# Designing a minibinder against a NIF family HAD-type phosphatase

The target, a NIF family HAD-type phosphatase from Gammaproteobacteria: MKKIILICLDIEGTLISNAVSQIPRPHLYHFLTEVNKLADLVLYTSVSPTRTRKIQNLFVDEGVVPDWFGKLDALHPIGTTKPKAVAASYAPTASRIFLVDDQEACIEEIEQDWWVAVHEYLPPYNTDDKELLRVLGELQMRCMTCSQLSNPS

The starting binder: NEEIVRAVREVLEEDLEWVRQQPPSEKIQKFMYIVSKRGLKRLLRSGTIDEEIYKYFKDELAREFRELLPEVRRRLRRRRRQ

A model of the two together, with the target as the first chain:
Amino acid sequence: MKKIILICLDIEGTLISNAVSQIPRPHLYHFLTEVNKLADLVLYTSVSPTRTRKIQNLFVDEGVVPDWFGKLDALHPIGTTKPKAVAASYAPTASRIFLVDDQEACIEEIEQDWWVAVHEYLPPYNTDDKELLRVLGELQMRCMTCSQLSNPS
Amino acid sequence: NEEIVRAVREVLEEDLEWVRQQPPSEKIQKFMYIVSKRGLKRLLRSGTIDEEIYKYFKDELAREFRELLPEVRRRLRRRRRQ
């Protein structure tokens, strides 16, 4: 694609409740819309390929996400972590790569700097949850920081 | 109740099919990852399922695991018979 930043998005606990209850997190549509302006996007999820496609189709059909969400590619980890190298192979032209995820355990110890931490989305699934707005702000800051460093005047 | 049990079963069946597609050397690791990290324990911890439903599916998954082991053992025996 044309952007130099890749943002990898977890599904369970981050964008939605879990693969069984499939409850969208508050501000999901807005979050996706704004993050898409910053970077190319890919899903990076331990949810099975079959269930991931079902979630994507369901959420598009319900209008809770933009139509293009249903066409996002998905990366599925083989082991217990989400190696950055897998994302880099997917987008070899990306100069910066971030992972938005609620689970620290999926982050390899030497790769902590690409992780954008999210508080897990948990019951009672309150409609006043604002975590995706906080995460959006952090992503905007990280994307802008690269520009500031390269132009020190 | 019956609706949540049906939903859990559908997701777990998709997970198990995904495990069956993995190389033999990775099937056990992928199975344990799905069961422990994302699967049934996560659903219990989040309150999506109760302890009764958790135990029901835990017993079903234990049977699936025992069926998985013979395939791995057969492959190890073949490598030793060379």

Every structure and outcome here comes from prediction, and nothing has been measured.

## The target's N18–V20 loop and its neighbors

The first mutant, V8F, ranks worse than the starting design, our initial running best. On the binder's first helix, V8 rests against the target's V20, and phenylalanine does the same. The larger ring finds no new partner, so its bulk may simply fit less well.

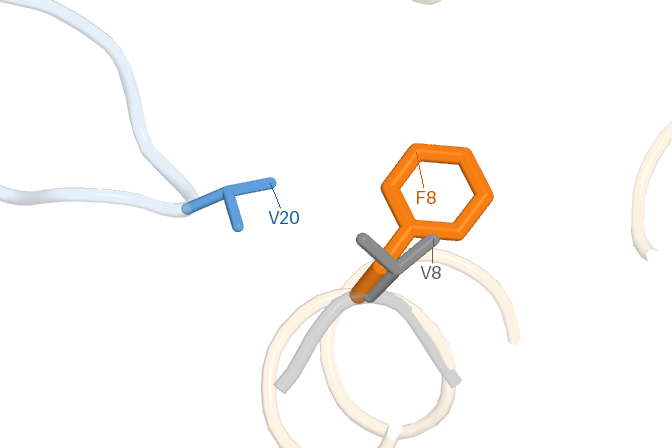
V8F beside the target's V20, with the old side chain in gray, the new one in orange and target residues in blue. These views use one predicted model apiece and draw its polar contacts as dashes; the text follows the consensus of the predictions, so the two can differ.

T48S is expected to reduce affinity. In this binder loop, serine keeps threonine's hydrogen bond to the target's N18. Elsewhere, the binder's W18 loses the target's V47, while binder Q29 gains target G79. Threonine's methyl group may help seat the loop, though the contacts give no clear explanation.

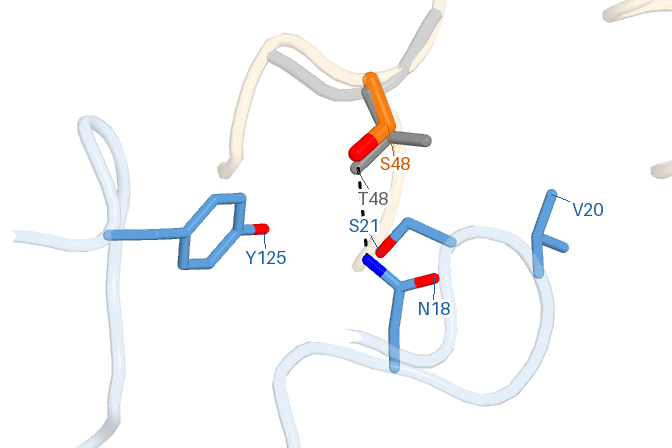
T48S with the target's N18, V20, S21 and Y125.

V11Y/E14Q ranks far worse. On the first helix, V11 nestles against the target's A19, V20 and R51, while E14 forms salt bridges with its R51 and K54. The mutant cannot be placed reliably on the target. Crowding by tyrosine and the loss of charge are both plausible causes.

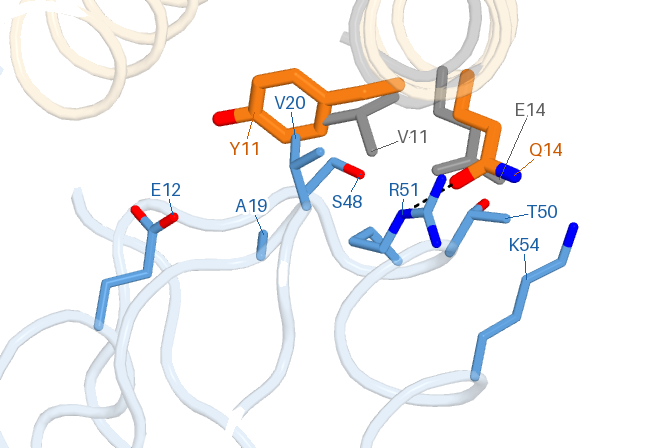
V11Y/E14Q near the target's A19, V20, T50, R51 and K54.

With S46M, the ranking stays about the same. The binder's S46, on its second helix, touches the target's P123, and methionine reaches L122 as well. The added nonpolar contact brings no evident benefit, so serine stays.

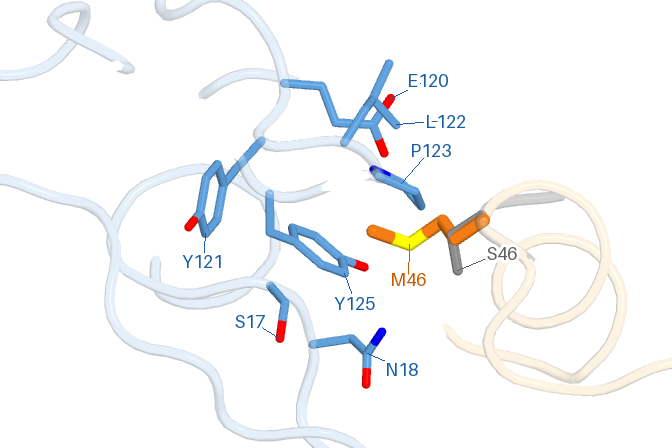
S46M beside the target's L122 and P123.

## The target's charged patches

E14K/Y33F is expected to reduce affinity sharply. Lysine puts a positive charge where the binder faced the target's positive R51 and K54. Phenylalanine removes the hydroxyl from a second-helix ring lying against the target's S46 and T80. No dependable binding mode emerges. Repulsion is a natural suspect, but the substitutions are not tested separately.

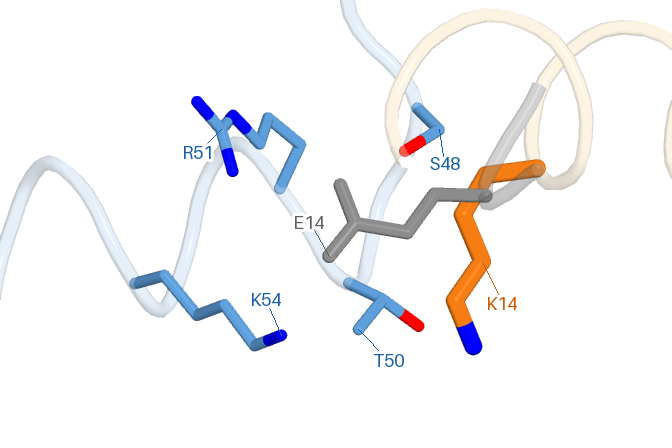
E14K with the target's S48, T50, R51 and K54.

W18L/R42Q ranks far below the running best. On the first helix, W18 covers the target's S46–P49 stretch and H76, whereas leucine only grazes P49. On the second, R42 forms salt bridges with the target's D102 and E120, whereas neutral glutamine just brushes E120. Either loss could account for the drop.

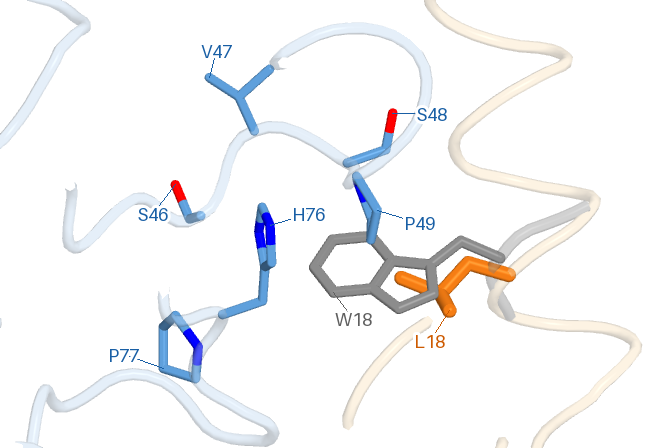
W18L with the target's S46–P49 stretch, H76 and P77.

E10R/K30P ranks worse. The binder's E10 pairs with the target's R51 and K54, and its K30 hydrogen-bonds to the target backbone at P77 and I78. Neither replacement holds a lasting contact. The binder shifts, and its D15 picks up a salt bridge to R51. Arginine brings like charges together and proline tends to disrupt helices, so both may contribute.

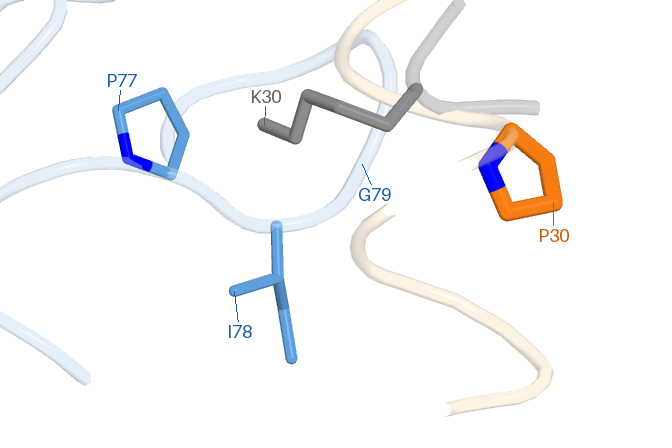
K30P beside the target's P77, I78 and G79.

A large loss of affinity is predicted for Q29Y/T48R. The binder's Q29 only skims the target's G79 and T80, while its T48 hydrogen-bonds to the target's N18. Both replacements are bulkier, but the modelled complex is too uncertain to show whether either causes crowding.

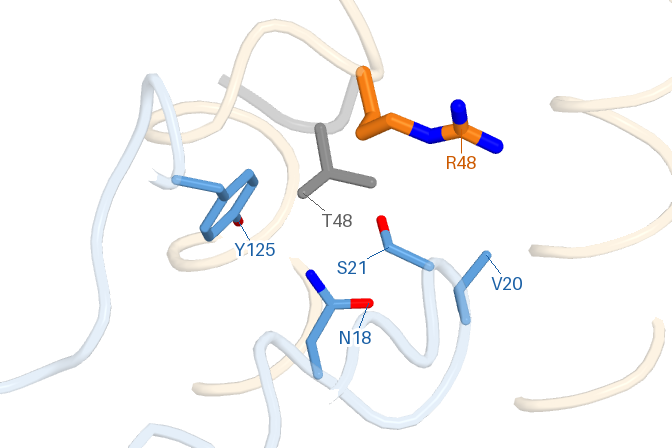
T48R with the target's N18, V20, S21 and Y125.

R38M leaves expected affinity essentially unchanged. On the second helix, R38 makes a salt bridge to the target's E12 and a hydrogen bond to the target backbone at S46. Methionine gives up both and only lightly meets E12 and Q103. Arginine is retained, but the result suggests that a salt bridge visible in a model can be dispensable.

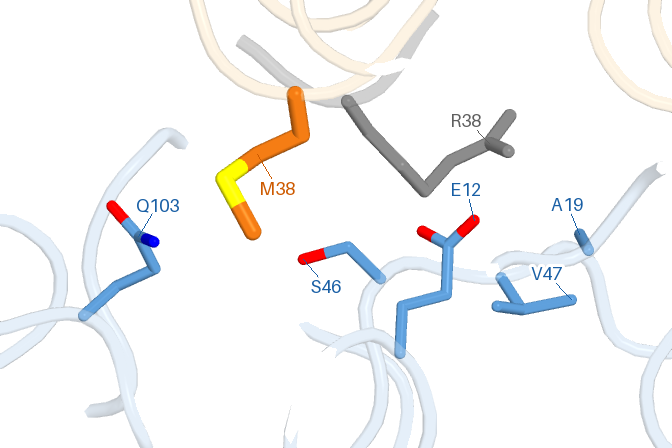
R38M among the target's E12, A19, S46, V47 and Q103.

One helical turn along, R42D ranks far worse. Aspartate loses the salt bridges to the target's D102 and E120 and makes only glancing contact with Q103. This single substitution shows that position 42 matters, probably because the acidic patch suits a long, positive side chain.

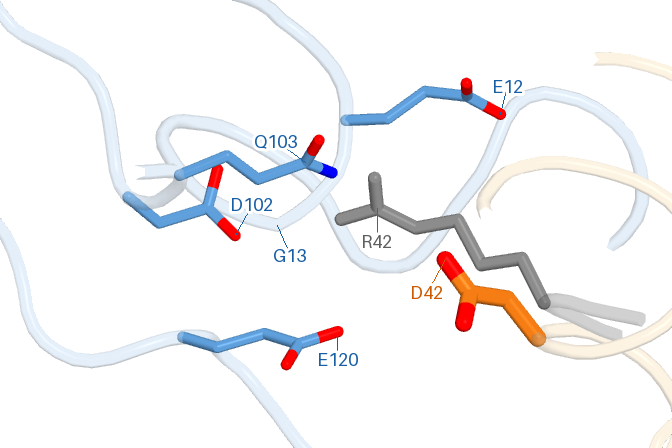
R42D facing the target's E12, D102, Q103 and E120.

E14Q/Y33S is expected to reduce affinity. Glutamine still lies against the target's T50 and R51, but trades the salt bridges for a hydrogen bond to R51. Serine loses tyrosine's contacts with the target's S46 and T80. Here the binder stays docked with Q14, which suggests that V11Y contributed to the earlier, larger drop.

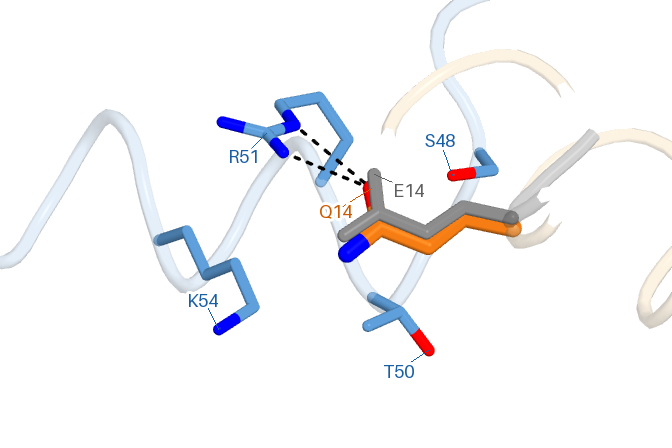
E14Q with the target's S48, T50, R51 and K54.

## The target's H76–T80 loop and the sites around it

W18Y/S25N ranks better than the running best. Tyrosine keeps the target's P49 and H76 but releases its S46–S48 stretch. Position 25, in a binder loop, stays clear of the target with either residue. Elsewhere, the binder's I28 now meets the target's I78, and its F31 meets G79 and T80, while its V11 and E26 lose contacts. Better seating against this target loop may explain the gain, though neither substitution can take sole credit. Both are carried forward in the new running best.

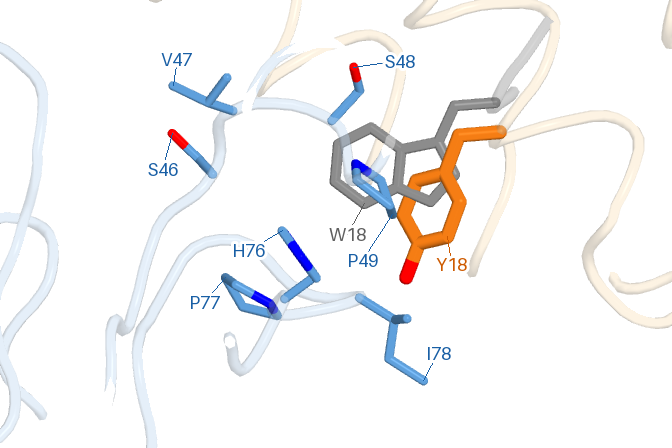
W18Y with the target's S46–P49 stretch and H76–I78.

E14M ranks far worse. Methionine cannot form glutamate's salt bridges with the target's R51 and K54, and the binder docks differently, placing M14 against the target's P123. Made alone, this substitution suggests that the negative charge helps orient the binder, consistent with the glutamine and lysine mutants.

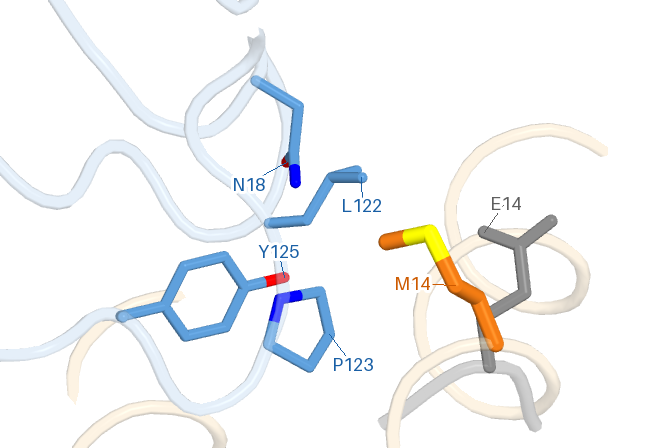
E14M near the target's N18, L122, P123 and Y125, with the old binder laid onto the new pose.

For I4V/R42Y, expected affinity falls steeply. The binder's position 4 lies away from the target before and after. Tyrosine abandons the target's D102 and E120, instead touching N18 and hydrogen-bonding to the backbone of S17. The binder shifts, losing contacts with the target's H76 and G79. The missing positive charge is the likelier cause, as it would fit every replacement of R42.

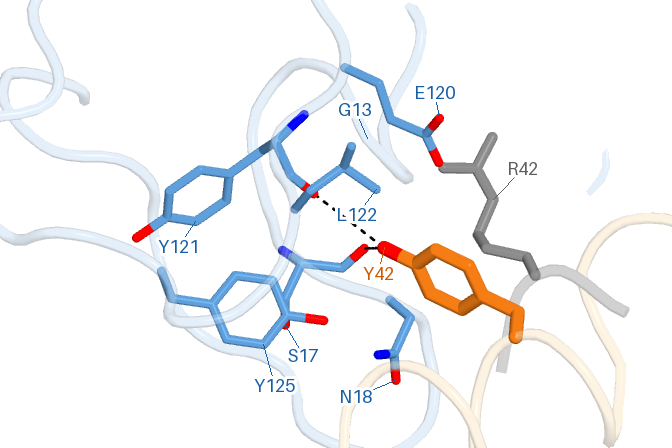
R42Y with the target's S17, N18, E120 and Y125.

E10D/I28K also ranks far worse. Aspartate keeps the charge but is shorter than glutamate, and it hardly reaches the target's R51, losing the salt bridges there and at K54. Lysine, on the second helix, gives up isoleucine's contact with the target's I78. Reach at one site and nonpolar character at the other may both matter.

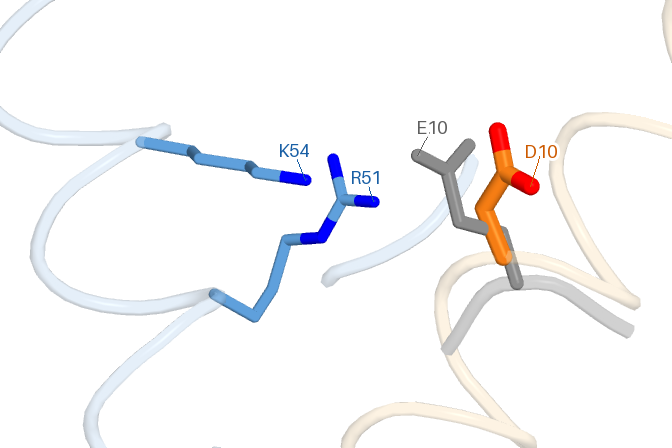
E10D facing the target's R51 and K54.

I28F is expected to reduce affinity. The ring still touches the target's I78, but other contacts rearrange: the binder's Y18 loses the target's H76, and its V35 loses T80. Phenylalanine may be too bulky to let the neighboring residues settle.

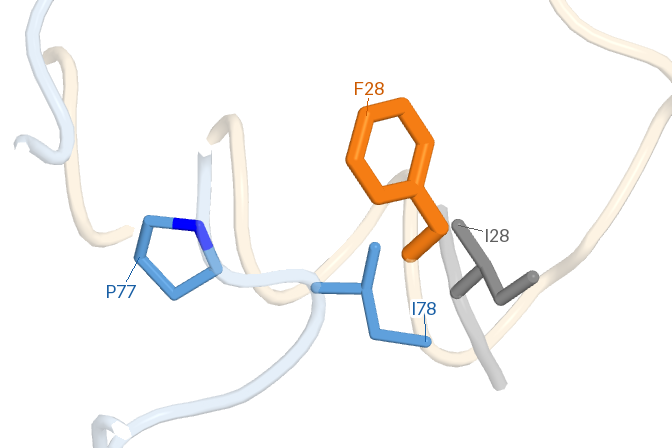
I28F beside the target's P77 and I78.

F31E is expected to enhance affinity. On the second helix, glutamate keeps phenylalanine's contacts with the target's G79 and T80 and adds a hydrogen bond to the T80 backbone. The binder's Y18 and Q22 also reach the target's I78, and its V11 regains V20. An exposed backbone offers polar groups, which probably suit a carboxylate better than a nonpolar ring. F31E joins the running best.

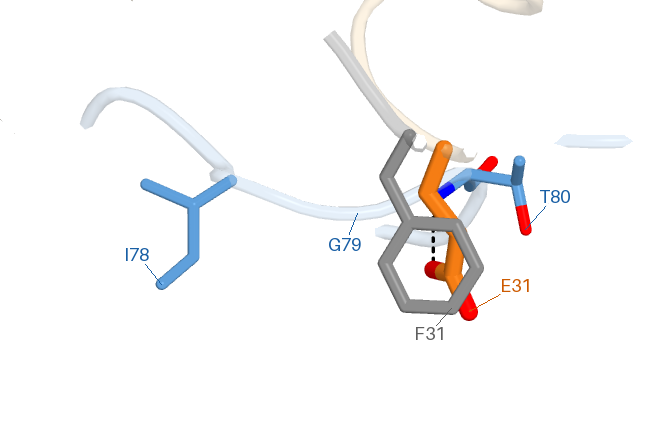
F31E with the target's I78, G79 and T80.

I28V ranks about level with the running best. Valine, one carbon smaller, preserves the contact with the target's I78, so a compact branched side chain appears sufficient. Isoleucine stays.

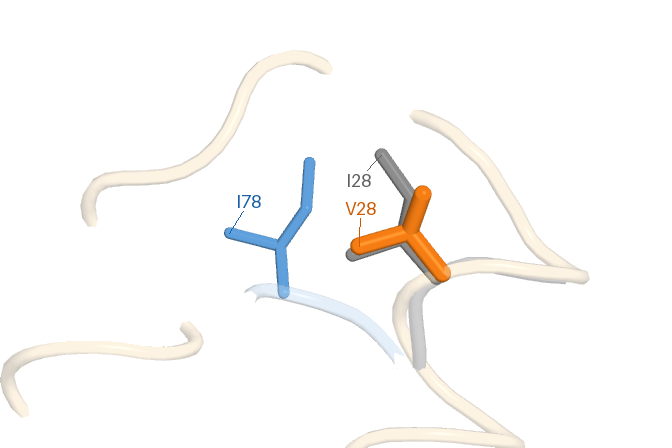
I28V beside the target's I78.

## The complete interface

The best design overall carries W18Y/S25N/F31E. It ranks far better than the start, and its interface is predicted with confidence.

Its sequence: NEEIVRAVREVLEEDLEYVRQQPPNEKIQKEMYIVSKRGLKRLLRSGTIDEEIYKYFKDELAREFRELLPEVRRRLRRRRRQ

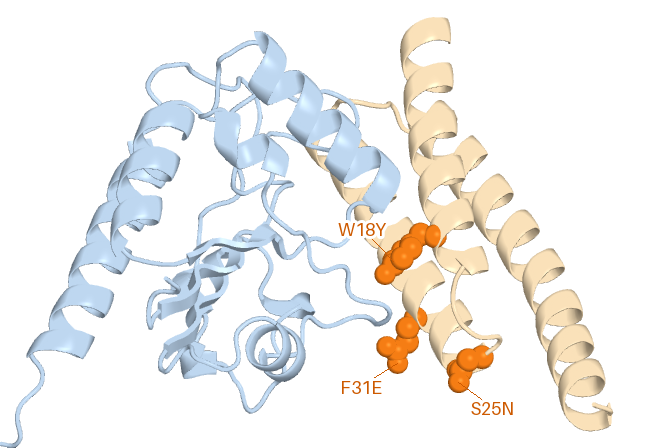
The whole final complex, with the target in pale blue, the binder in pale orange and side chains that differ from the start as orange spheres.

## What this target wants

The predictions favor complementary charges at two sites. The binder's E10 and E14 face the target's R51 and K54, and its R42 pairs with the target's D102 and E120. Single substitutions support E14 and R42, while the evidence for E10 comes from double mutants. R38 appeared replaceable in the starting design.

Along the target's H76–T80 loop, the models favor nonpolar contact combined with backbone hydrogen bonds. That means isoleucine or valine at binder position 28 against I78, and glutamate at 31 against T80. The binder's Y18, tested only together with N25, lies against the target's P49, H76 and I78 and hydrogen-bonds to the H76 backbone.

Near the target's N18 and V20, the favored binder residues are small and branched: valine at 8, probably at 11 too, and threonine at 48. Binder position 46 accepts serine or methionine.

The predictions argue against neutralizing or reversing the charges at binder positions 14 and 42, and against aromatic bulk at 8 and 28. Less certainly, they disfavor a shorter or positive side chain at 10, lysine at 28 and proline within the second helix.